The target is a FAS1-like dehydratase domain-containing protein from Bacillaceae: MTQLLEGRRSEVVDITVTEQMVRDYLEVIGADMEQLHIPVTMPFIFWHKLETPWLHNAGTLVHGEQAFMTHVPLSIGSTYQCHVEVKRARTKGSMQFLEHVLEVKDGDQLMCESISTIIVIGGGSK

The starting design is an 86-residue minibinder: MSSKQLIKVILIALLPFIPIEEIDTDSELFEKRAKLVREIFLKGYKEERKQEEEIEKAEKEGKKVNKPIFVKLNVGEPLAKFLAEN

Folding the sequences together gives this model.
Amino acid sequence: MTQLLEGRRSEVVDITVTEQMVRDYLEVIGADMEQLHIPVTMPFIFWHKLETPWLHNAGTLVHGEQAFMTHVPLSIGSTYQCHVEVKRARTKGSMQFLEHVLEVKDGDQLMCESISTIIVIGGGSK
Amino acid sequence: MSSKQLIKVILIALLPFIPIEEIDTDSELFEKRAKLVREIFLKGYKEERKQEEEIEKAEKEGKKVNKPIFVKLNVGEPLAKFLAEN
Repeated sequence: MTQLLEGRRSEVVDITVTEQMVRDYLEVIGADMEQLHIPVTMPFIFWHKLETPWLHNAGTLVHGEQAFMTHVPLSIGSTYQCHVEVKRARTKGSMQFLEHVLEVKDGDQLMCESISTIIVIGGGSK
Repeated sequence: MSSKQLIKVILIALLPFIPIEEIDTDSELFEKRAKLVREIFLKGYKEERKQEEEIEKAEKEGKKVNKPIFVKLNVGEPLAKFLAEN
């Protein structure tokens, strides 16, 4: 029943990481701004630039697990190719567990990932 | 981007059914959500900094570290508790 959602992906959007973006993010989370380290969690804000139409009218959504991975640090001033994909979908009773992976890439190189498990309750077979 | 707008962006990604235009940034509810966002994400940042320190220490000892930085946030339980209380 969840196989139709596995493999769904957004279009790729180019996102430039700016110094101001990093400063704004650090301030919002209350982090020390003495050094402008790009937090591993910052790609989470890229979600708002990505369209995920498969979540529209999907039922009740609950945010389950959230994790981040950085393989290669991002650089201020660089533009990255970003998209989100449902890498795994599982059904347990009336719940669907959809692992969304937001990938930040430089060409073919995967720089970092935001991994969100979104749980759909009550809407699984539509 | 203003602090309030950035918090809205984070909230939309955490609660993917809330349209951005329905978030009232002048409300007491928004301030409570902003505080929750700060708590969750600051913990994540501190964990990241701890991992970076461990890598620096290992590299000063001549060890090669091939492990990516990995941070897991505790978002599900705090969000569920917040919704039940508000």

The site combines helical, loop and strand surfaces. The binder's first helix lies against target D24, Y25, V28, F44, I45, W47 and H48, and its second covers target I29 and the region around P39. A short binder strand and the loop after it pair with the target backbone at Q66, F68 and T70.

All structures and changes in binding described here come from computation, with nothing measured in the lab. Each step makes replacements in the parent, meaning the best binder so far.

What would you expect if S3Y and V9K were applied to the binder? Expect weaker binding. In the first helix, Y3 rests on target V28, which serine only grazed. K9 forms a hydrogen bond with target H48 but gives up valine's contact with I45. Trading a nonpolar contact for a charged group may be the cost, although the two replacements cannot be judged separately.

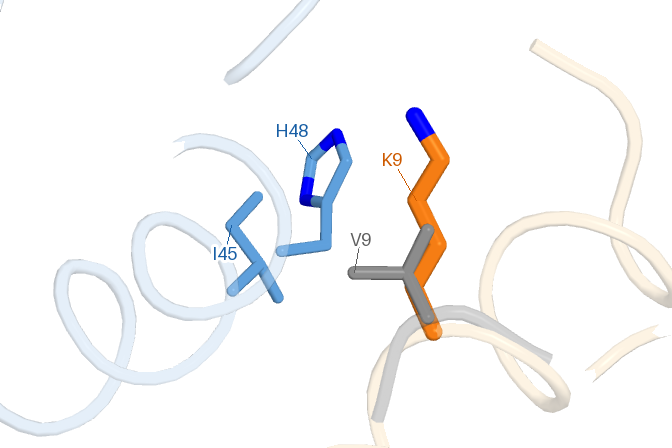
V9K beside target I45 and H48, with the old side chain gray, the new one orange and target residues blue. In every panel, a dashed line is a polar contact in that particular model; the text follows the consensus of the predictions, so the two can differ.

Is the variant with M1R and K72M predicted to improve on the parent? No, it is a step backward. At the binder's tip, R1 trades a backbone hydrogen bond to target D24 for a salt bridge with E27. On the strand, M72 still touches target A67 but loses lysine's salt bridge with E65. The new charge pair may not make up for the old interactions.

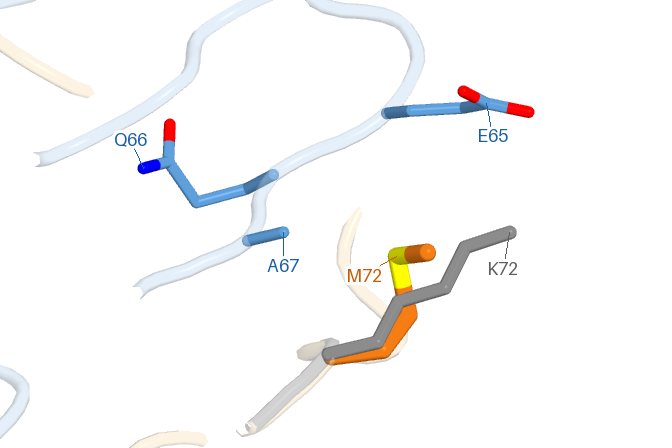
K72M with target E65, Q66 and A67.

Do L14Q and V71K leave the binder's affinity intact? No, predicted affinity drops. In the first helix, Q14 keeps its contact with target F44 and adds a hydrogen bond to H63, while K71 preserves the strand pairing with target F68. However, the pose shifts, and binder L6 leaves target D24 and Y25. Polar side chains may sit poorly beside the nonpolar target residues F44 and V40.

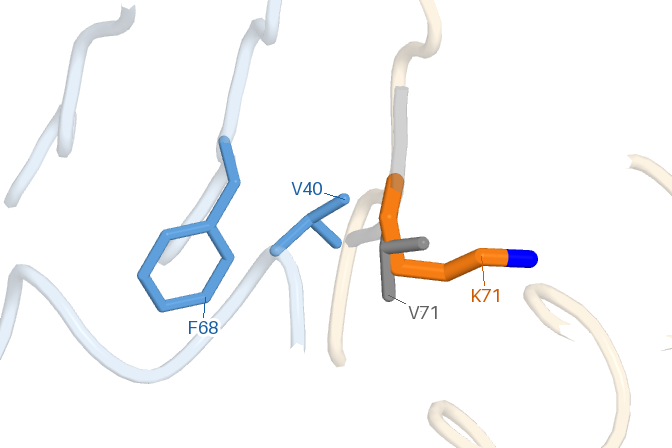
V71K with target V40 and F68.

Could you tell me whether F17L and V71I improve affinity? No, computed affinity is steady, so the parent stays. Loop residue L17 keeps the contact with target L61 and adds T60. I71 loses touch with target V40 but still pairs with F68 through its backbone. Both replacements preserve nonpolar character, which may be enough here.

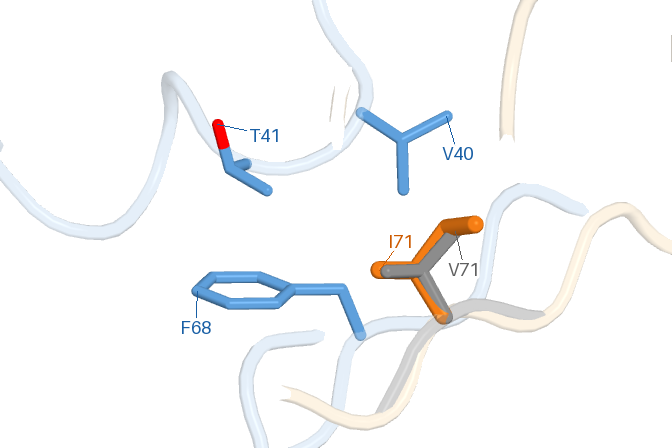
V71I with target V40, T41 and F68.

Are R38K and G76Q tolerated without loss of affinity? Yes, and predicted affinity even improves, making this the new parent. In the second helix, K38 lies against target V28 and I29, giving up arginine's hydrogen bond to the V28 backbone. In the third helix, where glycine barely reached the target, Q76 touches target G64 and hydrogen-bonds to the H63 backbone. That added polar contact is a plausible source of the gain.

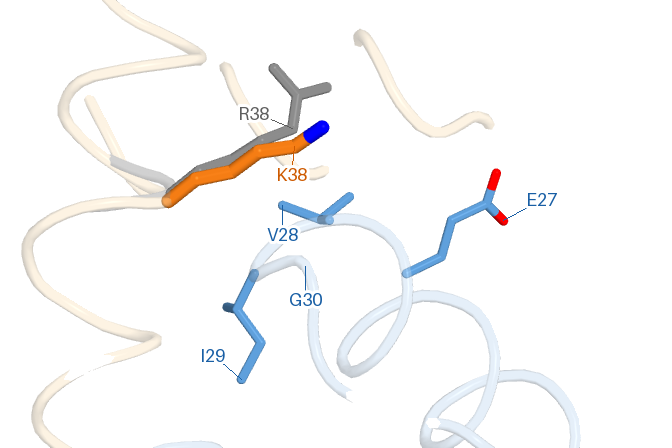
R38K with target E27, V28, I29 and G30.

E52K and F70L: keep or toss? Predicted binding is about the same, so the parent stands. Second-helix position 52 only brushes target H37 with either charge. On the strand, L70 holds target M69 but loses A67. Binder K72 also loses its salt bridge with target E65, suggesting that this pair is not essential.

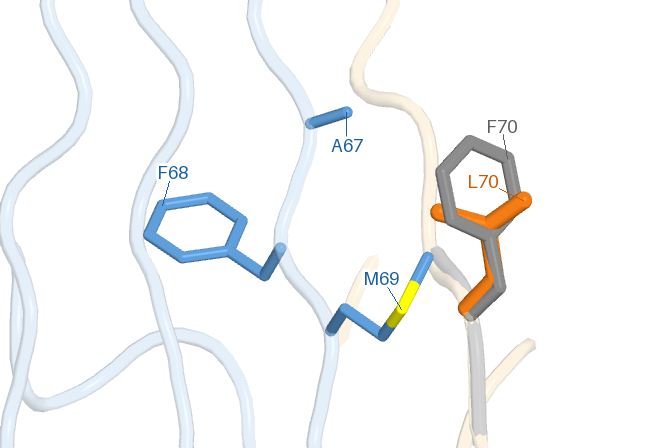
F70L with target A67, F68 and M69.

What would you expect from A13I and L73M? Expect roughly unchanged binding, with neither carried forward. Like alanine, I13 sits against target F44 and W47 and bonds to H63 through its backbone. Just past the strand, M73 keeps leucine's contacts with target Q66 and F68 and also reaches T41. Extra nonpolar bulk seems to fit without adding much.

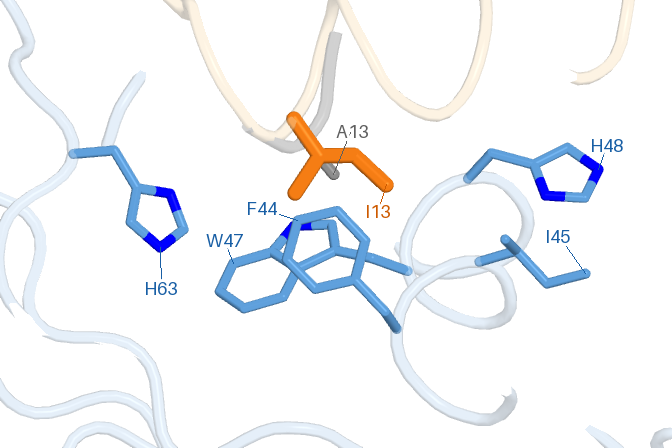
A13I with target F44, I45, W47, H48 and H63.

Is the variant with F17L and P68N predicted to beat the parent? No, they are roughly equal, and the parent remains. L17 again touches target T60 and L61. Just before the strand, N68 keeps proline's contact with target M69 but loses H71. Neither loop position appears to need its ring.

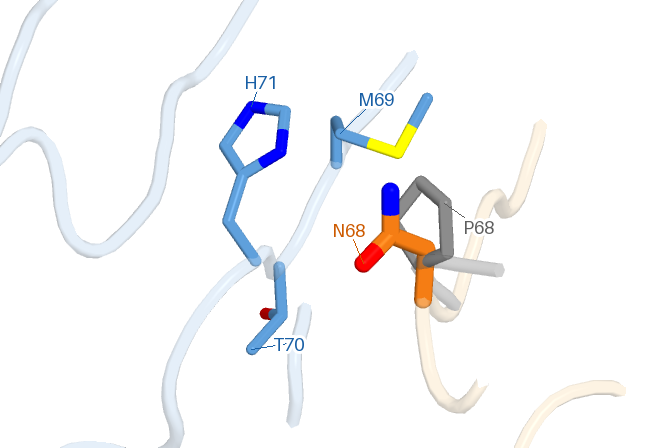
P68N with target M69, T70 and H71.

Do A13H and K38R leave affinity intact? Yes, modelled affinity holds, and the parent is retained. H13 stays against target F44 and W47 but loses the backbone hydrogen bond to H63. R38 touches target I29 and G30, where lysine touched V28 and I29. Restoring arginine at no apparent cost hints that Q76 drove the earlier gain, though A13H complicates the comparison.

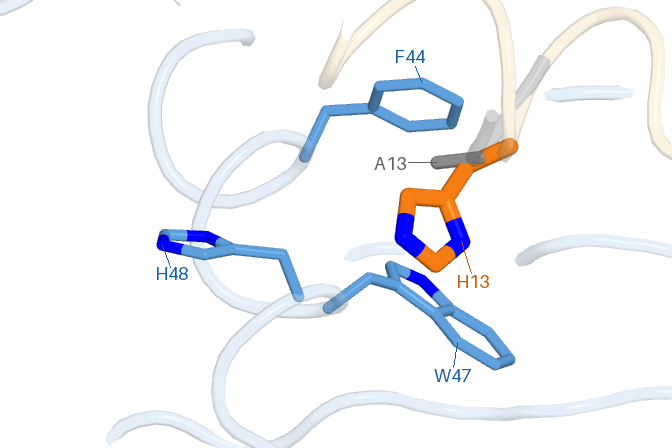
A13H with target F44, W47 and H48.

Could you tell me whether F41V and F70L improve affinity? No, predicted affinity drops. In the second helix, V41 still touches target I29, T41 and F44 and adds Y25, but binder I10 loses target F44 and I45. L70 again gives up target A67. Since F70L appeared earlier in a neutral pair, the likelier cause is that valine fills this nonpolar patch less well than phenylalanine.

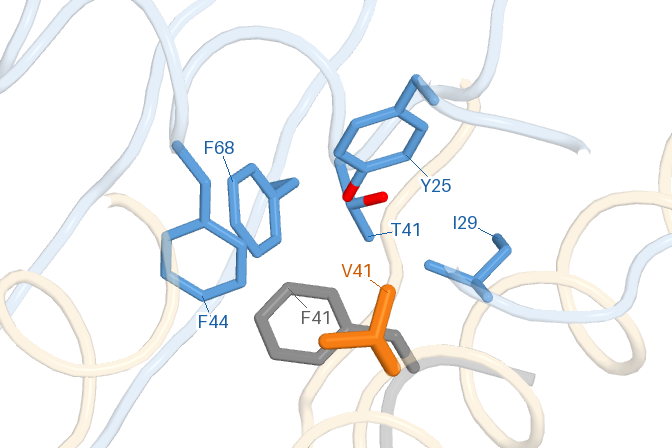
F41V with target Y25, I29, T41, F44 and F68.

Are S3K and P16G tolerated without loss of affinity? Yes, and computed affinity rises, so both enter the parent. K3 forms a salt bridge with target E27, which serine scarcely reached. In the loop, G16 gives up most of proline's contact with target L61. A positive charge suits this acidic edge of the target, though a more flexible loop could also contribute.

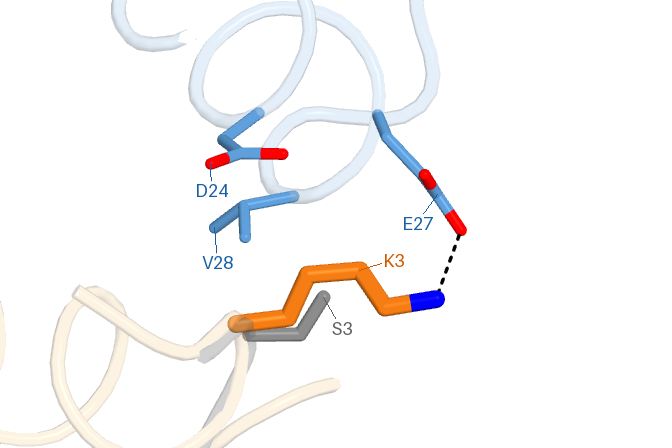
S3K with target D24, E27 and V28.

I10S and Y45F: keep or toss? Predicted binding hardly moves, so neither is adopted. In the second helix, F45 retains tyrosine's contacts with target L26, I29, A31 and P39, suggesting that the hydroxyl is dispensable. S10 loses isoleucine's packing against target Y25, F44 and I45, while binder K4 takes over the salt bridge to target E27. The contacts do not explain why the lost packing costs so little.

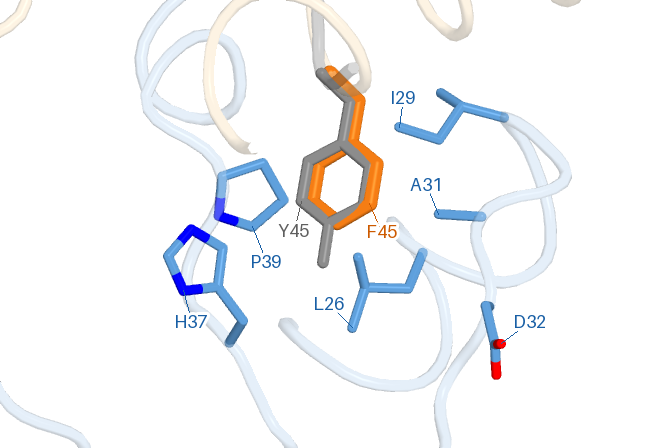
Y45F with target L26, I29, A31, D32, H37 and P39.

What would you expect from L6I and V9I? Expect much the same binding, leaving the parent in place. In the first helix, I6 keeps target D24, Y25 and V28 but loses I45. I9 touches target I45 and H48 just as valine did. These similar side chains appear to cover the surface about equally well.

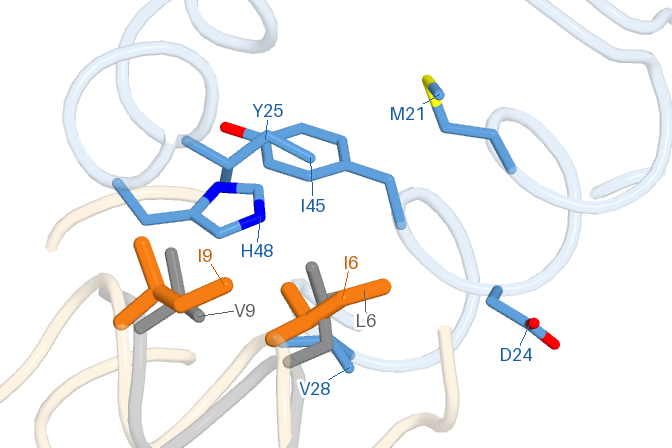
L6I and V9I with target M21, D24, Y25, V28, I45 and H48.

Is the variant with L42P and F70Y predicted to be an improvement? No, it fares worse. Y70 keeps phenylalanine's contacts with target A67 and M69. P42 moves from target G30 and A31 to I29, and binder Y45 loses target L26 and I29. Proline cannot donate a backbone hydrogen bond, so it may distort the second helix.

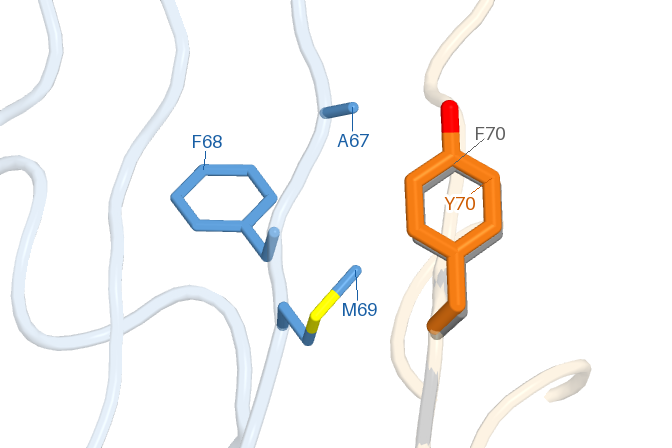
F70Y with target A67, F68 and M69.

Do L6I and A13Q leave affinity intact? Predicted affinity actually increases, and this becomes the parent. I6 keeps all of leucine's contacts, including target I45. Q13 stays against target F44 and W47, exchanging alanine's backbone bond to H63 for a hydrogen bond to the F44 backbone. Glutamine offers both packing and a polar tip, and L6I was earlier part of a neutral pair, so Q13 may matter more, but it was never tried alone.

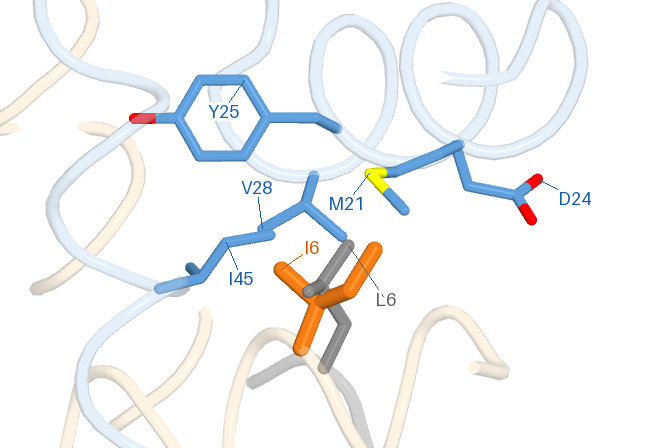
L6I with target M21, D24, Y25, V28 and I45.

Could you tell me whether L14I and K38N improve affinity? No, modelled affinity is steady, and the parent stays. I14 touches target F44 as leucine did. The shorter N38 largely withdraws from target V28, I29 and G30, which suggests that position 38 contributes little.

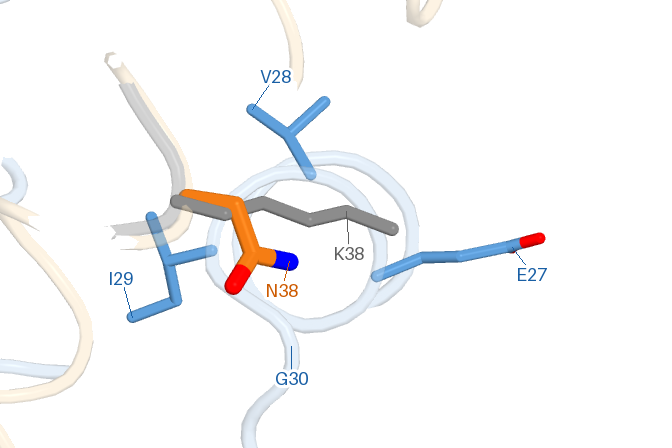
K38N with target E27, V28, I29 and G30.

Are Q13K and L14I tolerated without loss of affinity? Yes, predicted affinity is about unchanged, though neither is kept. I14 again rests on target F44. K13 loses the hydrogen bond to the target F44 backbone but lies against F44, W47 and H63. That bond therefore seems replaceable, perhaps by the packing of another long side chain.

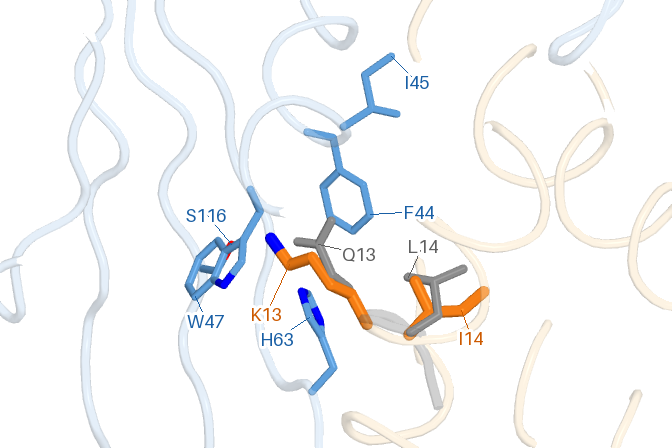
Q13K and L14I with target F44, I45, W47, H63 and S116.

K3L and I10P: keep or toss? Toss, because predicted binding is far worse. L3 loses the salt bridges that lysine makes with target D24 and E27 in the parent. P10 leaves target F44 and I45 for H48, and binder I6 loses target D24 and Y25. Serine at position 10 was tolerated, so helix distortion by proline, the lost charge, or both are likelier causes than lost bulk.

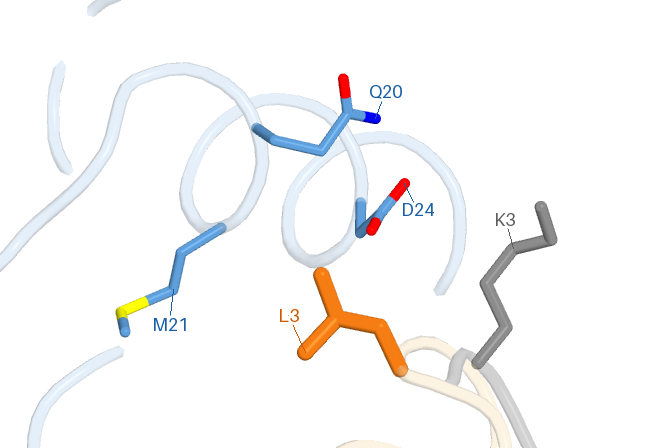
K3L with target Q20, M21 and D24, with the old binder laid onto the new pose.

What would you expect from I69V and F70R? Expect roughly unchanged binding, with the parent retained. V69 preserves the backbone pairing with target T70, and R70 keeps target M69 while losing A67. This stretch of strand seems to depend more on its backbone than on its side chains.

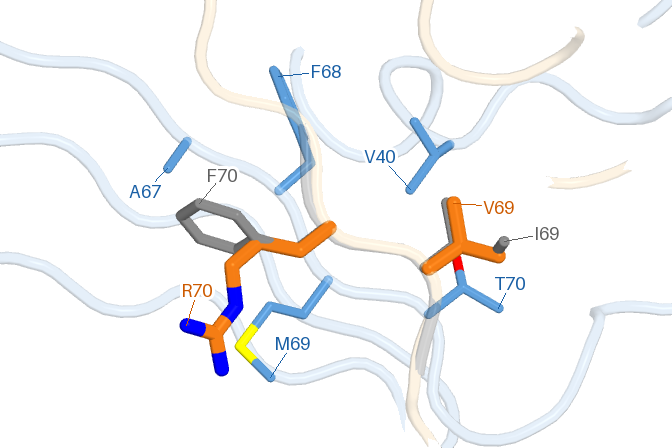
I69V and F70R with target V40, A67, F68, M69 and T70.

The best design carries S3K, L6I, A13Q, P16G, R38K and G76Q. It is predicted to bind far better than the start, with a confidently modelled interface: MSKKQIIKVILIQLLGFIPIEEIDTDSELFEKRAKLVKEIFLKGYKEERKQEEEIEKAEKEGKKVNKPIFVKLNVQEPLAKFLAEN

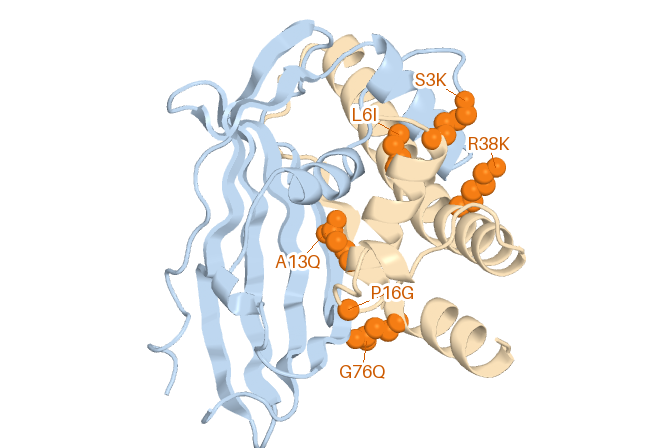
The whole final complex, with the target pale blue, the binder pale orange and side chains that differ from the start as orange spheres.

The predictions favor a binder that covers the nonpolar patch around target V28, I29, F44 and I45. That means aliphatic side chains at binder positions 6, 9 and 14, usually at 10, and aromatic rings at 41 and 45. At the edges, they favor lysine at 3 facing target D24 and E27, a long side chain such as glutamine at 13 against target F44 and W47, and glutamine at 76 near target G64. Binder positions 69, 71 and 73 supply backbone pairing with target T70, F68 and Q66, with nonpolar side chains preferred, while 38 and 70 accept varied chemistry.

The predictions argue against proline within either of the first two helices, a small side chain at 41, and lysine at 9 or 71. Because every step paired two replacements, each of these preferences remains an inference.